A tyrosine in a loop of the target, a putative small bacterial protein, sits at the centre of this binding site, between two helical stretches rich in acidic residues. An 83-residue minibinder meets the site mainly with its first helix and the long loop after it. All structures and binding effects described here are computed predictions, not measurements.

Target sequence: MGLTLNIPDSVIQGLRLPEGEIAQRLRTELAIALYSQGVLSLGKAAELAEKSRIMFGELVGERGIPRQYSEEDLAQDLSYARDE

Starting binder: SNNEEKYTVILDLKKGTLKIINEKGEEEIISGISKEKAIELLEKIGRIAIKNNAPVIGGAKEKVPMQATVTEKDLKEILKILQ

Folding the sequences together gives this model.
Amino acid sequence: MGLTLNIPDSVIQGLRLPEGEIAQRLRTELAIALYSQGVLSLGKAAELAEKSRIMFGELVGERGIPRQYSEEDLAQDLSYARDE
Amino acid sequence: SNNEEKYTVILDLKKGTLKIINEKGEEEIISGISKEKAIELLEKIGRIAIKNNAPVIGGAKEKVPMQATVTEKDLKEILKILQ
């Protein structure tokens, strides 16, 4: 069903993050990278980061995350704008 | 890369504003934009970004202002919507 990634212990030990925050931080950064690259939609990236669509959208907007803009992005933005 | 001046445009649908920033960082803000005109601006800016392969920050689905970098020629086309 899902995909599991094994991150080597030596890599984990090199992270300058509190141990309890590592998994969530990795999910968030992966989601941001894949969203920025156009690999994931906003909704799927939010799902990967385990954040609501609103929270993830605010996160990427506040961080100034540029992305390659597609016809699908435009269609979604127009739909959201018209729905108020 | 070339001598064409670039502008950053920031469209805020919620506030009905369009901010325009030149390469020197000087800002101009156009306010009082109707929702209908703001949607026209959104579509125009988005199509320009697609055409120019230019990255976009934010947007309506992200609930933050839409930001893109455009050429001076493109900016003139954007501003025609407000005339």

Each variant makes replacements in the reference, the best binder so far, and they carry forward only if the modelled interaction gets stronger.

## Variant 1: I50N/I57Y/A60Y

I50N/I57Y/A60Y makes the modelled interaction much weaker. In the reference, the binder's helical Ile50 lies against target Tyr69 and Leu74, while its loop residues Ile57 and Ala60 meet target Pro66 and Asp77, respectively. The variant cannot be placed reliably, so lost hydrophobic packing and crowding by the tyrosines are only plausible causes.

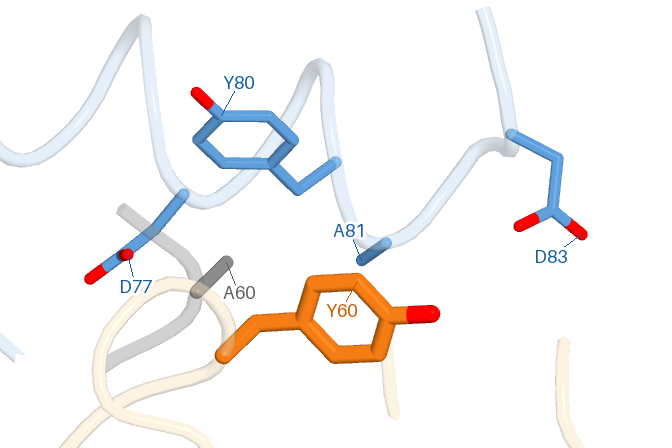
A60Y is shown with the old side chain gray, the new one orange, and target Asp77, Tyr80 and Ala81 blue. Only one of the repeated predictions is pictured each time, with dashes for its possible hydrogen bonds; the text counts only contacts that most of the models share.

## Variant 2: G46L/P55W

With G46L/P55W, the modelled interaction is far weaker. Binder Gly46, in the helix, grazes target Tyr69 and Leu74, and Pro55, in the binder loop, grazes target Pro66 and Arg67. Both replacements add considerable bulk where there may be little room, and no dependable complex emerges.

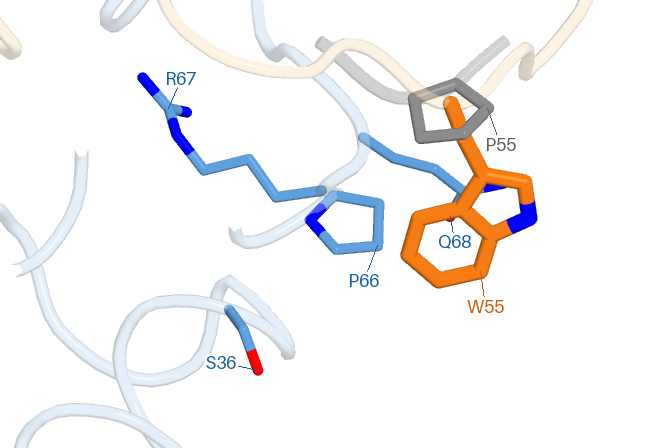
P55W appears beside target Pro66, Arg67 and Gln68.

## Variant 3: L42I/G58Y

L42I/G58Y weakens the modelled interaction. On the binder helix, Ile42 keeps leucine's contact with target Leu78 but drops Asp77. In the loop, Tyr58 rests on target Gly61 and gives up glycine's backbone hydrogen bond to target Arg67. That bond may need a backbone shape that glycine adopts most easily.

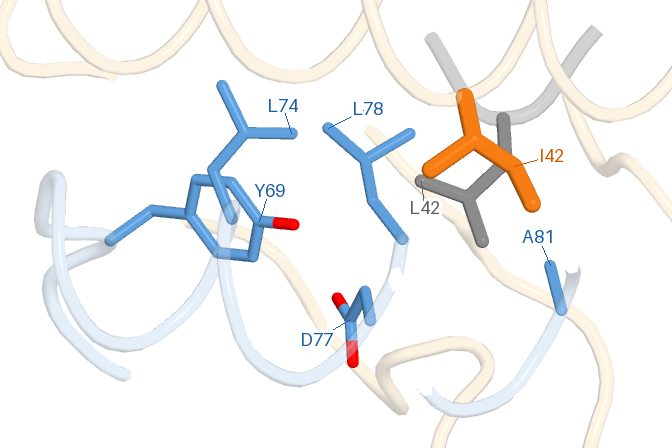
L42I is drawn with target Leu74, Asp77 and Leu78.

## Variant 4: E43R/R47K

E43R/R47K leaves the modelled interaction about the same. Both helix positions keep their roles: Arg43 lies against target Leu78, and Lys47 retains the salt bridge to target Glu71 and packing with Leu74. Binder Arg43 also brings a positive charge near target Arg82, with no evident net cost.

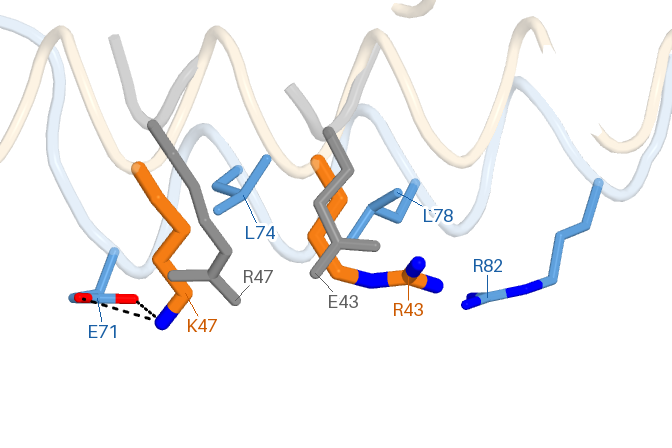
E43R/R47K is shown with target Glu71, Leu74, Leu78 and Arg82.

## Variant 5: K61R/E62S

K61R/E62S strengthens the modelled interaction and becomes the reference. Binder Lys61 already pairs with target Asp73 and Asp77; arginine keeps those salt bridges and adds one to target Glu58. Its broad guanidinium group plausibly suits this acidic cluster. Next door, Ser62 surrenders glutamate's salt bridge to target Arg67 and hydrogen bond to target Tyr35, so the pair improves despite those losses.

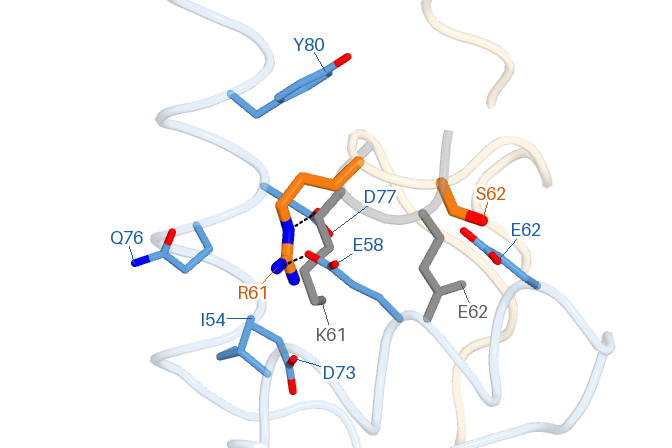
K61R/E62S, with the old binder overlaid on the new pose, appears with target Glu58, Asp73 and Asp77.

## Variant 6: V56Y/V64Y

After V56Y/V64Y, the modelled interaction becomes much weaker. Binder Val56 normally makes a backbone-to-backbone hydrogen bond with target Arg67 and nestles against Tyr69, while binder Val64 touches target Glu62. An aromatic ring may not fit at one or both loop positions, though the predicted arrangement is too uncertain to tell.

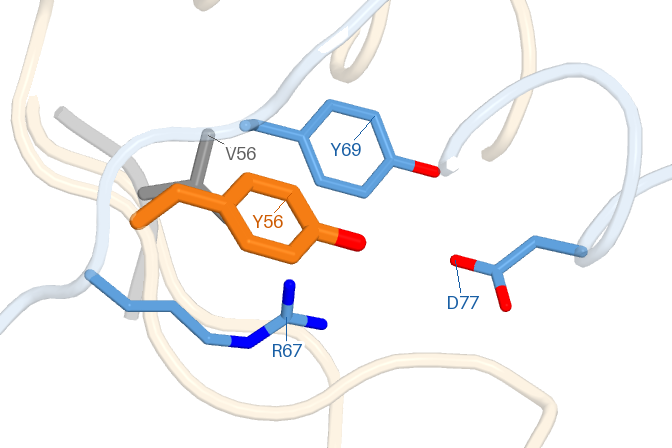
V56Y is pictured with target Arg67, Tyr69 and Asp77.

## Variant 7: G59A/R61P/A68M

G59A/R61P/A68M has essentially no effect on the modelled interaction. Binder Pro61 loses all of arginine's salt bridges and sits against target Asp77, Tyr80 and Ala81. The binder's Ala59 only brushes the target, and its strand residue Met68 makes no lasting contact. New packing, including binder Leu42 against target Leu74, may compensate; the salt bridges are apparently dispensable in this combination.

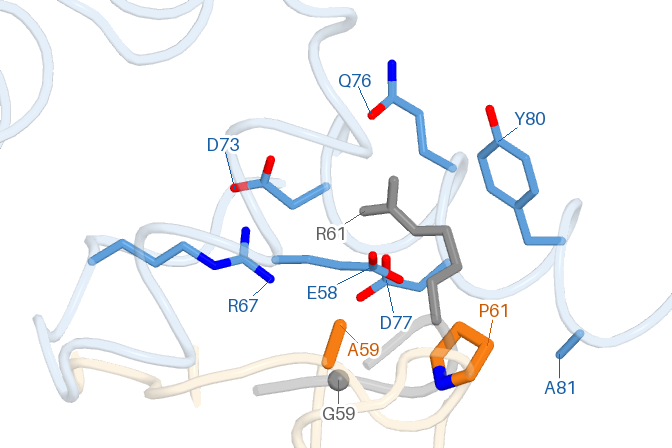
G59A/R61P is shown near target Arg67, Asp77 and Tyr80.

## Variant 8: G59N/A60D/R61K

G59N/A60D/R61K gives a weaker modelled interaction. In the binder loop, Asn59 gains packing with target Asp77, but Asp60 loses alanine's backbone hydrogen bond to it. Binder Lys61 touches target Ile54 and Tyr80 without forming salt bridges. Since lysine forms them in the starting design, the neighbouring replacements, particularly an acid near an acidic surface, may be displacing it.

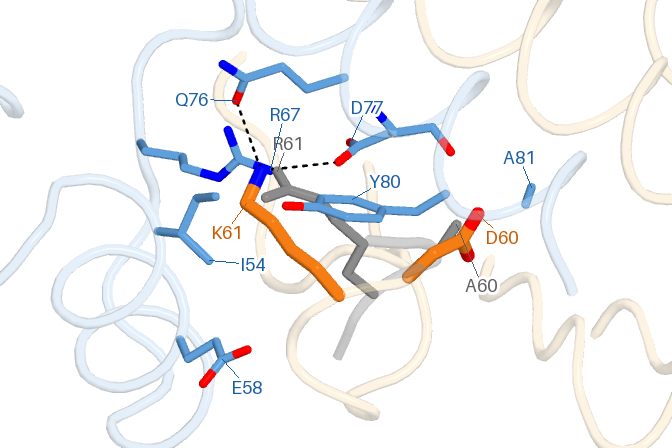
A60D/R61K appears with target Ile54, Asp77 and Tyr80.

## Variant 9: G46T/V64A

With G46T/V64A, the modelled interaction holds roughly steady. Binder Thr46 settles against target Tyr69 and Leu74, which glycine hardly reaches. Meanwhile, the smaller Ala64 loosens its contact with target Glu62, and binder Leu42 loses its packing with target Asp77 and Leu78. Gains and losses may cancel.

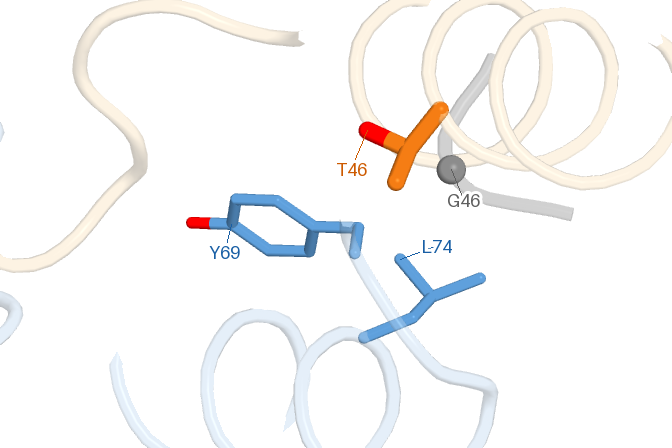
G46T is drawn beside target Tyr69 and Leu74.

## Variant 10: L42I/A54T

L42I/A54T makes the modelled interaction stronger, and both replacements carry forward. Binder Ile42 again keeps target Leu78 and drops Asp77, while Thr54 in the binder loop has no consistent contact, so the local contacts do not explain the gain. Elsewhere, binder Leu13 now meets target Tyr80 and Ala81, and binder Lys35 hydrogen-bonds to the backbone of target Arg82, suggesting a subtle reseating. This also makes G58Y the likelier liability in variant 3.

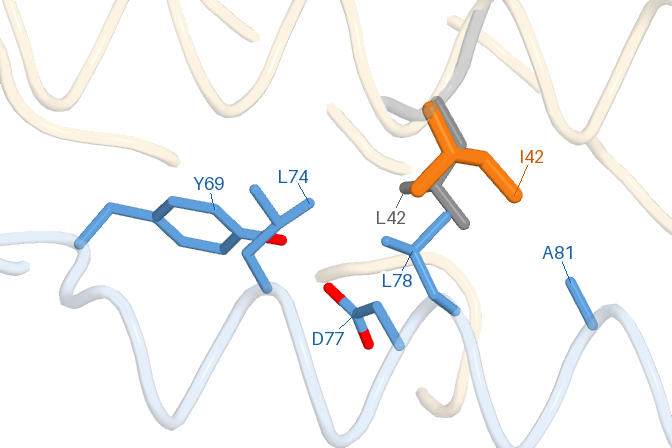
L42I is pictured with target Asp77, Leu78 and Ala81.

## Variant 11: I42S/E43I/A49P

The helix replacements I42S/E43I/A49P weaken the modelled interaction. Small, polar Ser42 scarcely reaches target Leu78, although binder Ile43 still touches it as glutamate does. Binder Pro49 only skims target Tyr69. Lost hydrophobic contact and helix distortion by proline are both reasonable explanations.

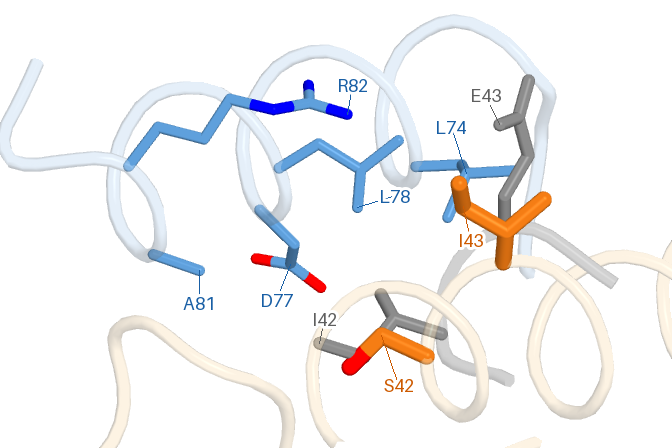
I42S/E43I is shown with target Leu74, Leu78 and Arg82.

## Variant 12: I57D/R61Y

Under I57D/R61Y, the modelled interaction weakens sharply. Binder Asp57 keeps isoleucine's contact with target Pro66 but loses Gly64. Binder Tyr61 retains the backbone hydrogen bond to target Asp77 and loses the salt bridges. Because variant 7 tolerates losing those bridges, tyrosine's bulk or the new charge on a nonpolar patch may matter more.

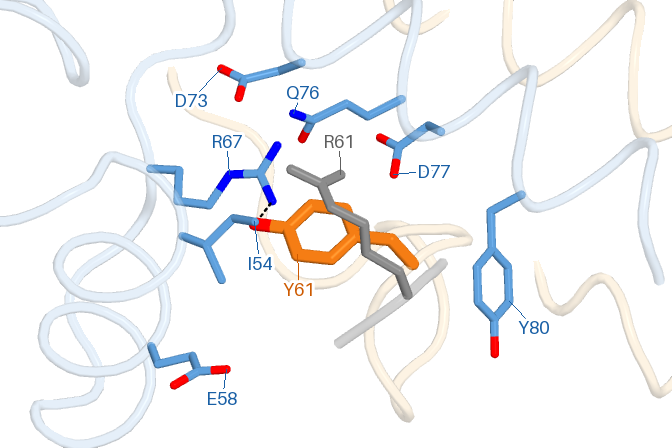
R61Y appears among target Glu58, Asp73, Asp77 and Tyr80.

## Variant 13: L13E/V64F

L13E/V64F yields a weaker modelled interaction. Glu13, in a separate binder loop, gives up leucine's packing with target Tyr80 and Ala81 and sits near the like charge of target Glu84. Binder Phe64 spreads beyond target Glu62 to Arg63 and Gly64. Lost packing and repulsion may outweigh that broader contact, though the ring could carry its own cost.

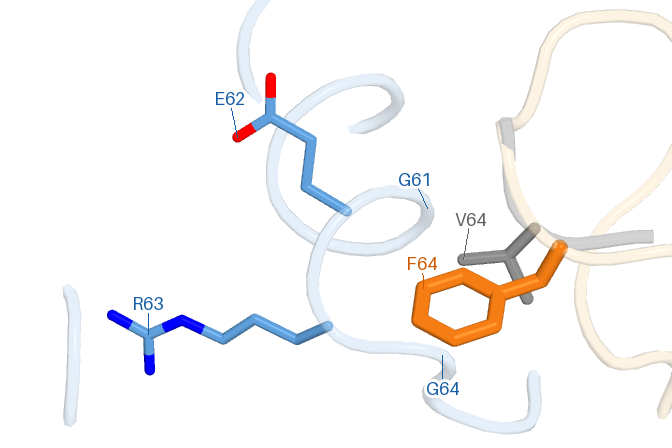
V64F is drawn with target Glu62, Arg63 and Gly64.

## Variant 14: G46P/P55S/I57V

G46P/P55S/I57V leaves the modelled interaction far weaker, with no trustworthy bound arrangement. In the reference, binder Pro55 and Ile57 both lean on target Pro66, and smaller side chains could loosen that grip. Proline at position 46 could also disrupt the binder helix opposite target Tyr69 and Leu74.

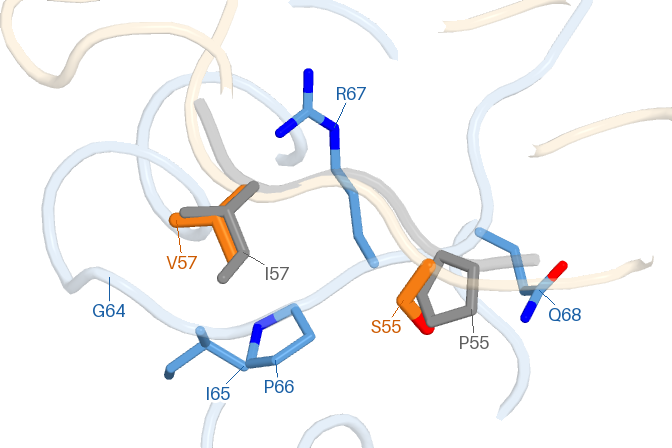
P55S/I57V is shown beside target Gly64, Pro66 and Arg67.

## Variant 15: N53K/G59S/M66L

With N53K/G59S/M66L, the modelled interaction gets stronger, making this the reference. In the binder loop, Lys53 loses asparagine's hydrogen bond to target Gln68, and Ser59 only brushes target Arg67 and Asp77. On the following strand, Leu66 takes over methionine's packing against target Tyr69. These contacts offer no clear reason for the improvement.

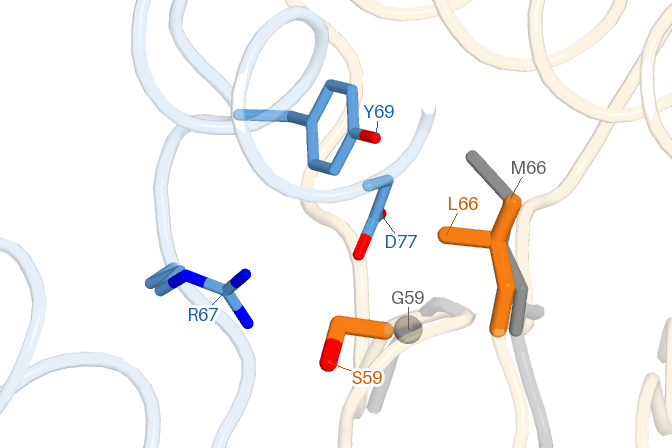
G59S/M66L appears with target Arg67, Tyr69 and Asp77.

## Variant 16: E43D/G58A/S59G

E43D/G58A/S59G greatly weakens the modelled interaction. Binder Asp43 still meets target Leu78, and binder Gly59 remains marginal. However, the loop loses its backbone hydrogen bonds from position 58 to target Arg67 and from Ala60 to target Asp77. Together with variant 3, this suggests that even a methyl group at position 58 upsets the loop's fit.

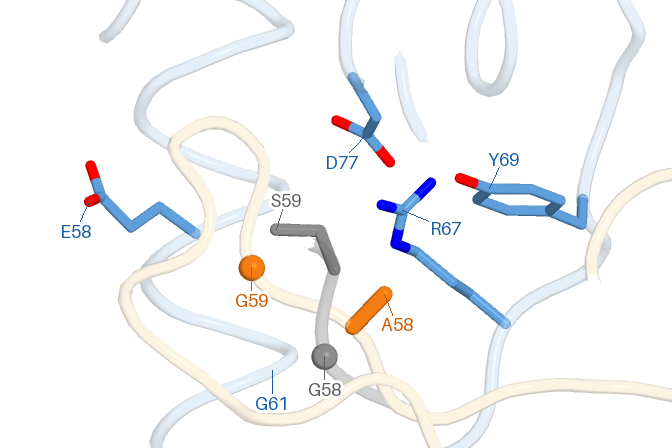
G58A/S59G is pictured with target Gly61, Arg67, Tyr69 and Asp77.

## Variant 17: E43T/K53F/L66N

For E43T/K53F/L66N, the modelled interaction comes out weaker. Binder Thr43 and Asn66 keep only glancing contact with target Leu78 and Tyr69, respectively, while binder Phe53 engages target Gln68 no more than lysine does. The shorter side chain at 43 and the polar one at 66 probably cover these hydrophobic residues less well.

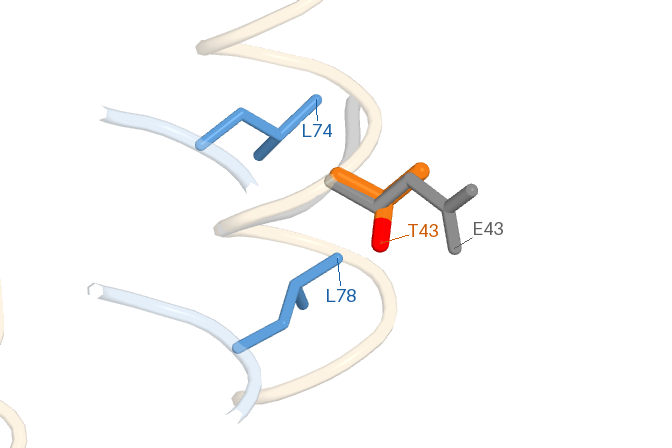
E43T is drawn near target Leu74 and Leu78.

## Variant 18: I39Q/V56G

I39Q/V56G makes the modelled interaction much weaker. Glutamine puts a polar group where the binder's helical Ile39 meets target Ala81 and Arg82. Glycine removes the valine side chain resting on target Tyr69 and may loosen the backbone pairing with target Arg67. No reliable complex is predicted, so either could be responsible.

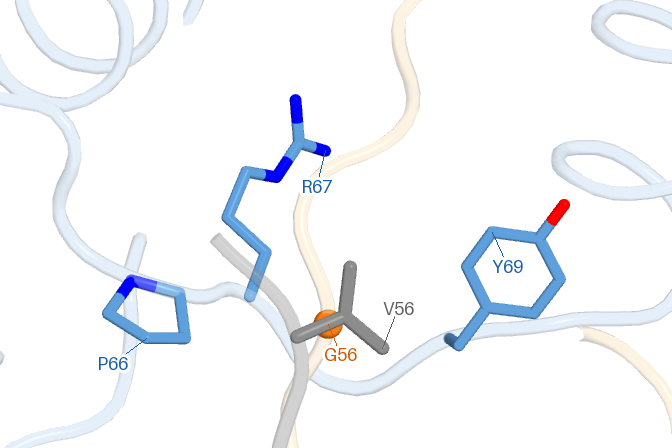
V56G is shown with target Pro66, Arg67 and Tyr69.

## What the predictions favor

Variant 15 is the best design, carrying L42I/N53K/A54T/G59S/K61R/E62S/M66L. Its interface is confidently predicted, and its modelled interaction is much stronger than the starting binder's.

Final binder: SNNEEKYTVILDLKKGTLKIINEKGEEEIISGISKEKAIELIEKIGRIAIKNKTPVIGSARSKVPLQATVTEKDLKEILKILQ

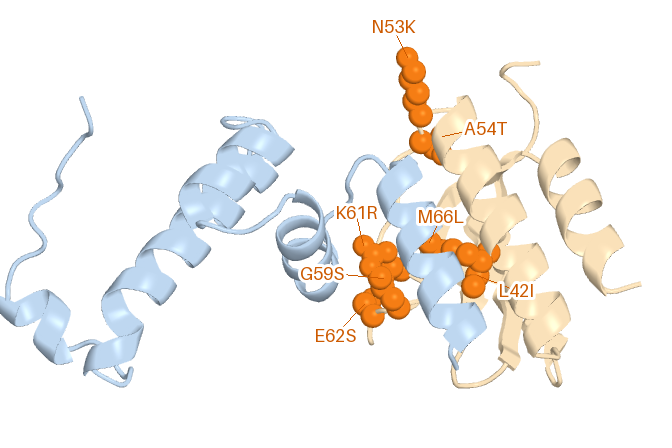
The whole final complex shows the target pale blue, the binder pale orange, and side chains changed from the start as orange spheres.

The predictions favor aliphatic cover for target Tyr69, supplied by binder Ile50, Val56 and Leu66, with binder Ile57 against target Pro66. Along the target helix, they favor nonpolar side chains at binder positions 13, 39 and 42, covering target Leu78, Tyr80 and Ala81. Binder position 43 appears to need contact with Leu78 more than a particular charge.

In the binder loop, they favor glycine at 58 and intact backbone hydrogen bonds to target Arg67 and Asp77. Arginine at 61 complements target Glu58, Asp73 and Asp77, although a proline-containing variant does about as well.

They disfavor combinations that put prolines in the binder helix, bulky side chains at 46, 55, 56, 58 or 60, acids at 13, 57 or 60, or polar groups at the hydrophobic contacts. Every variant combines replacements, so these preferences for individual positions remain inferences.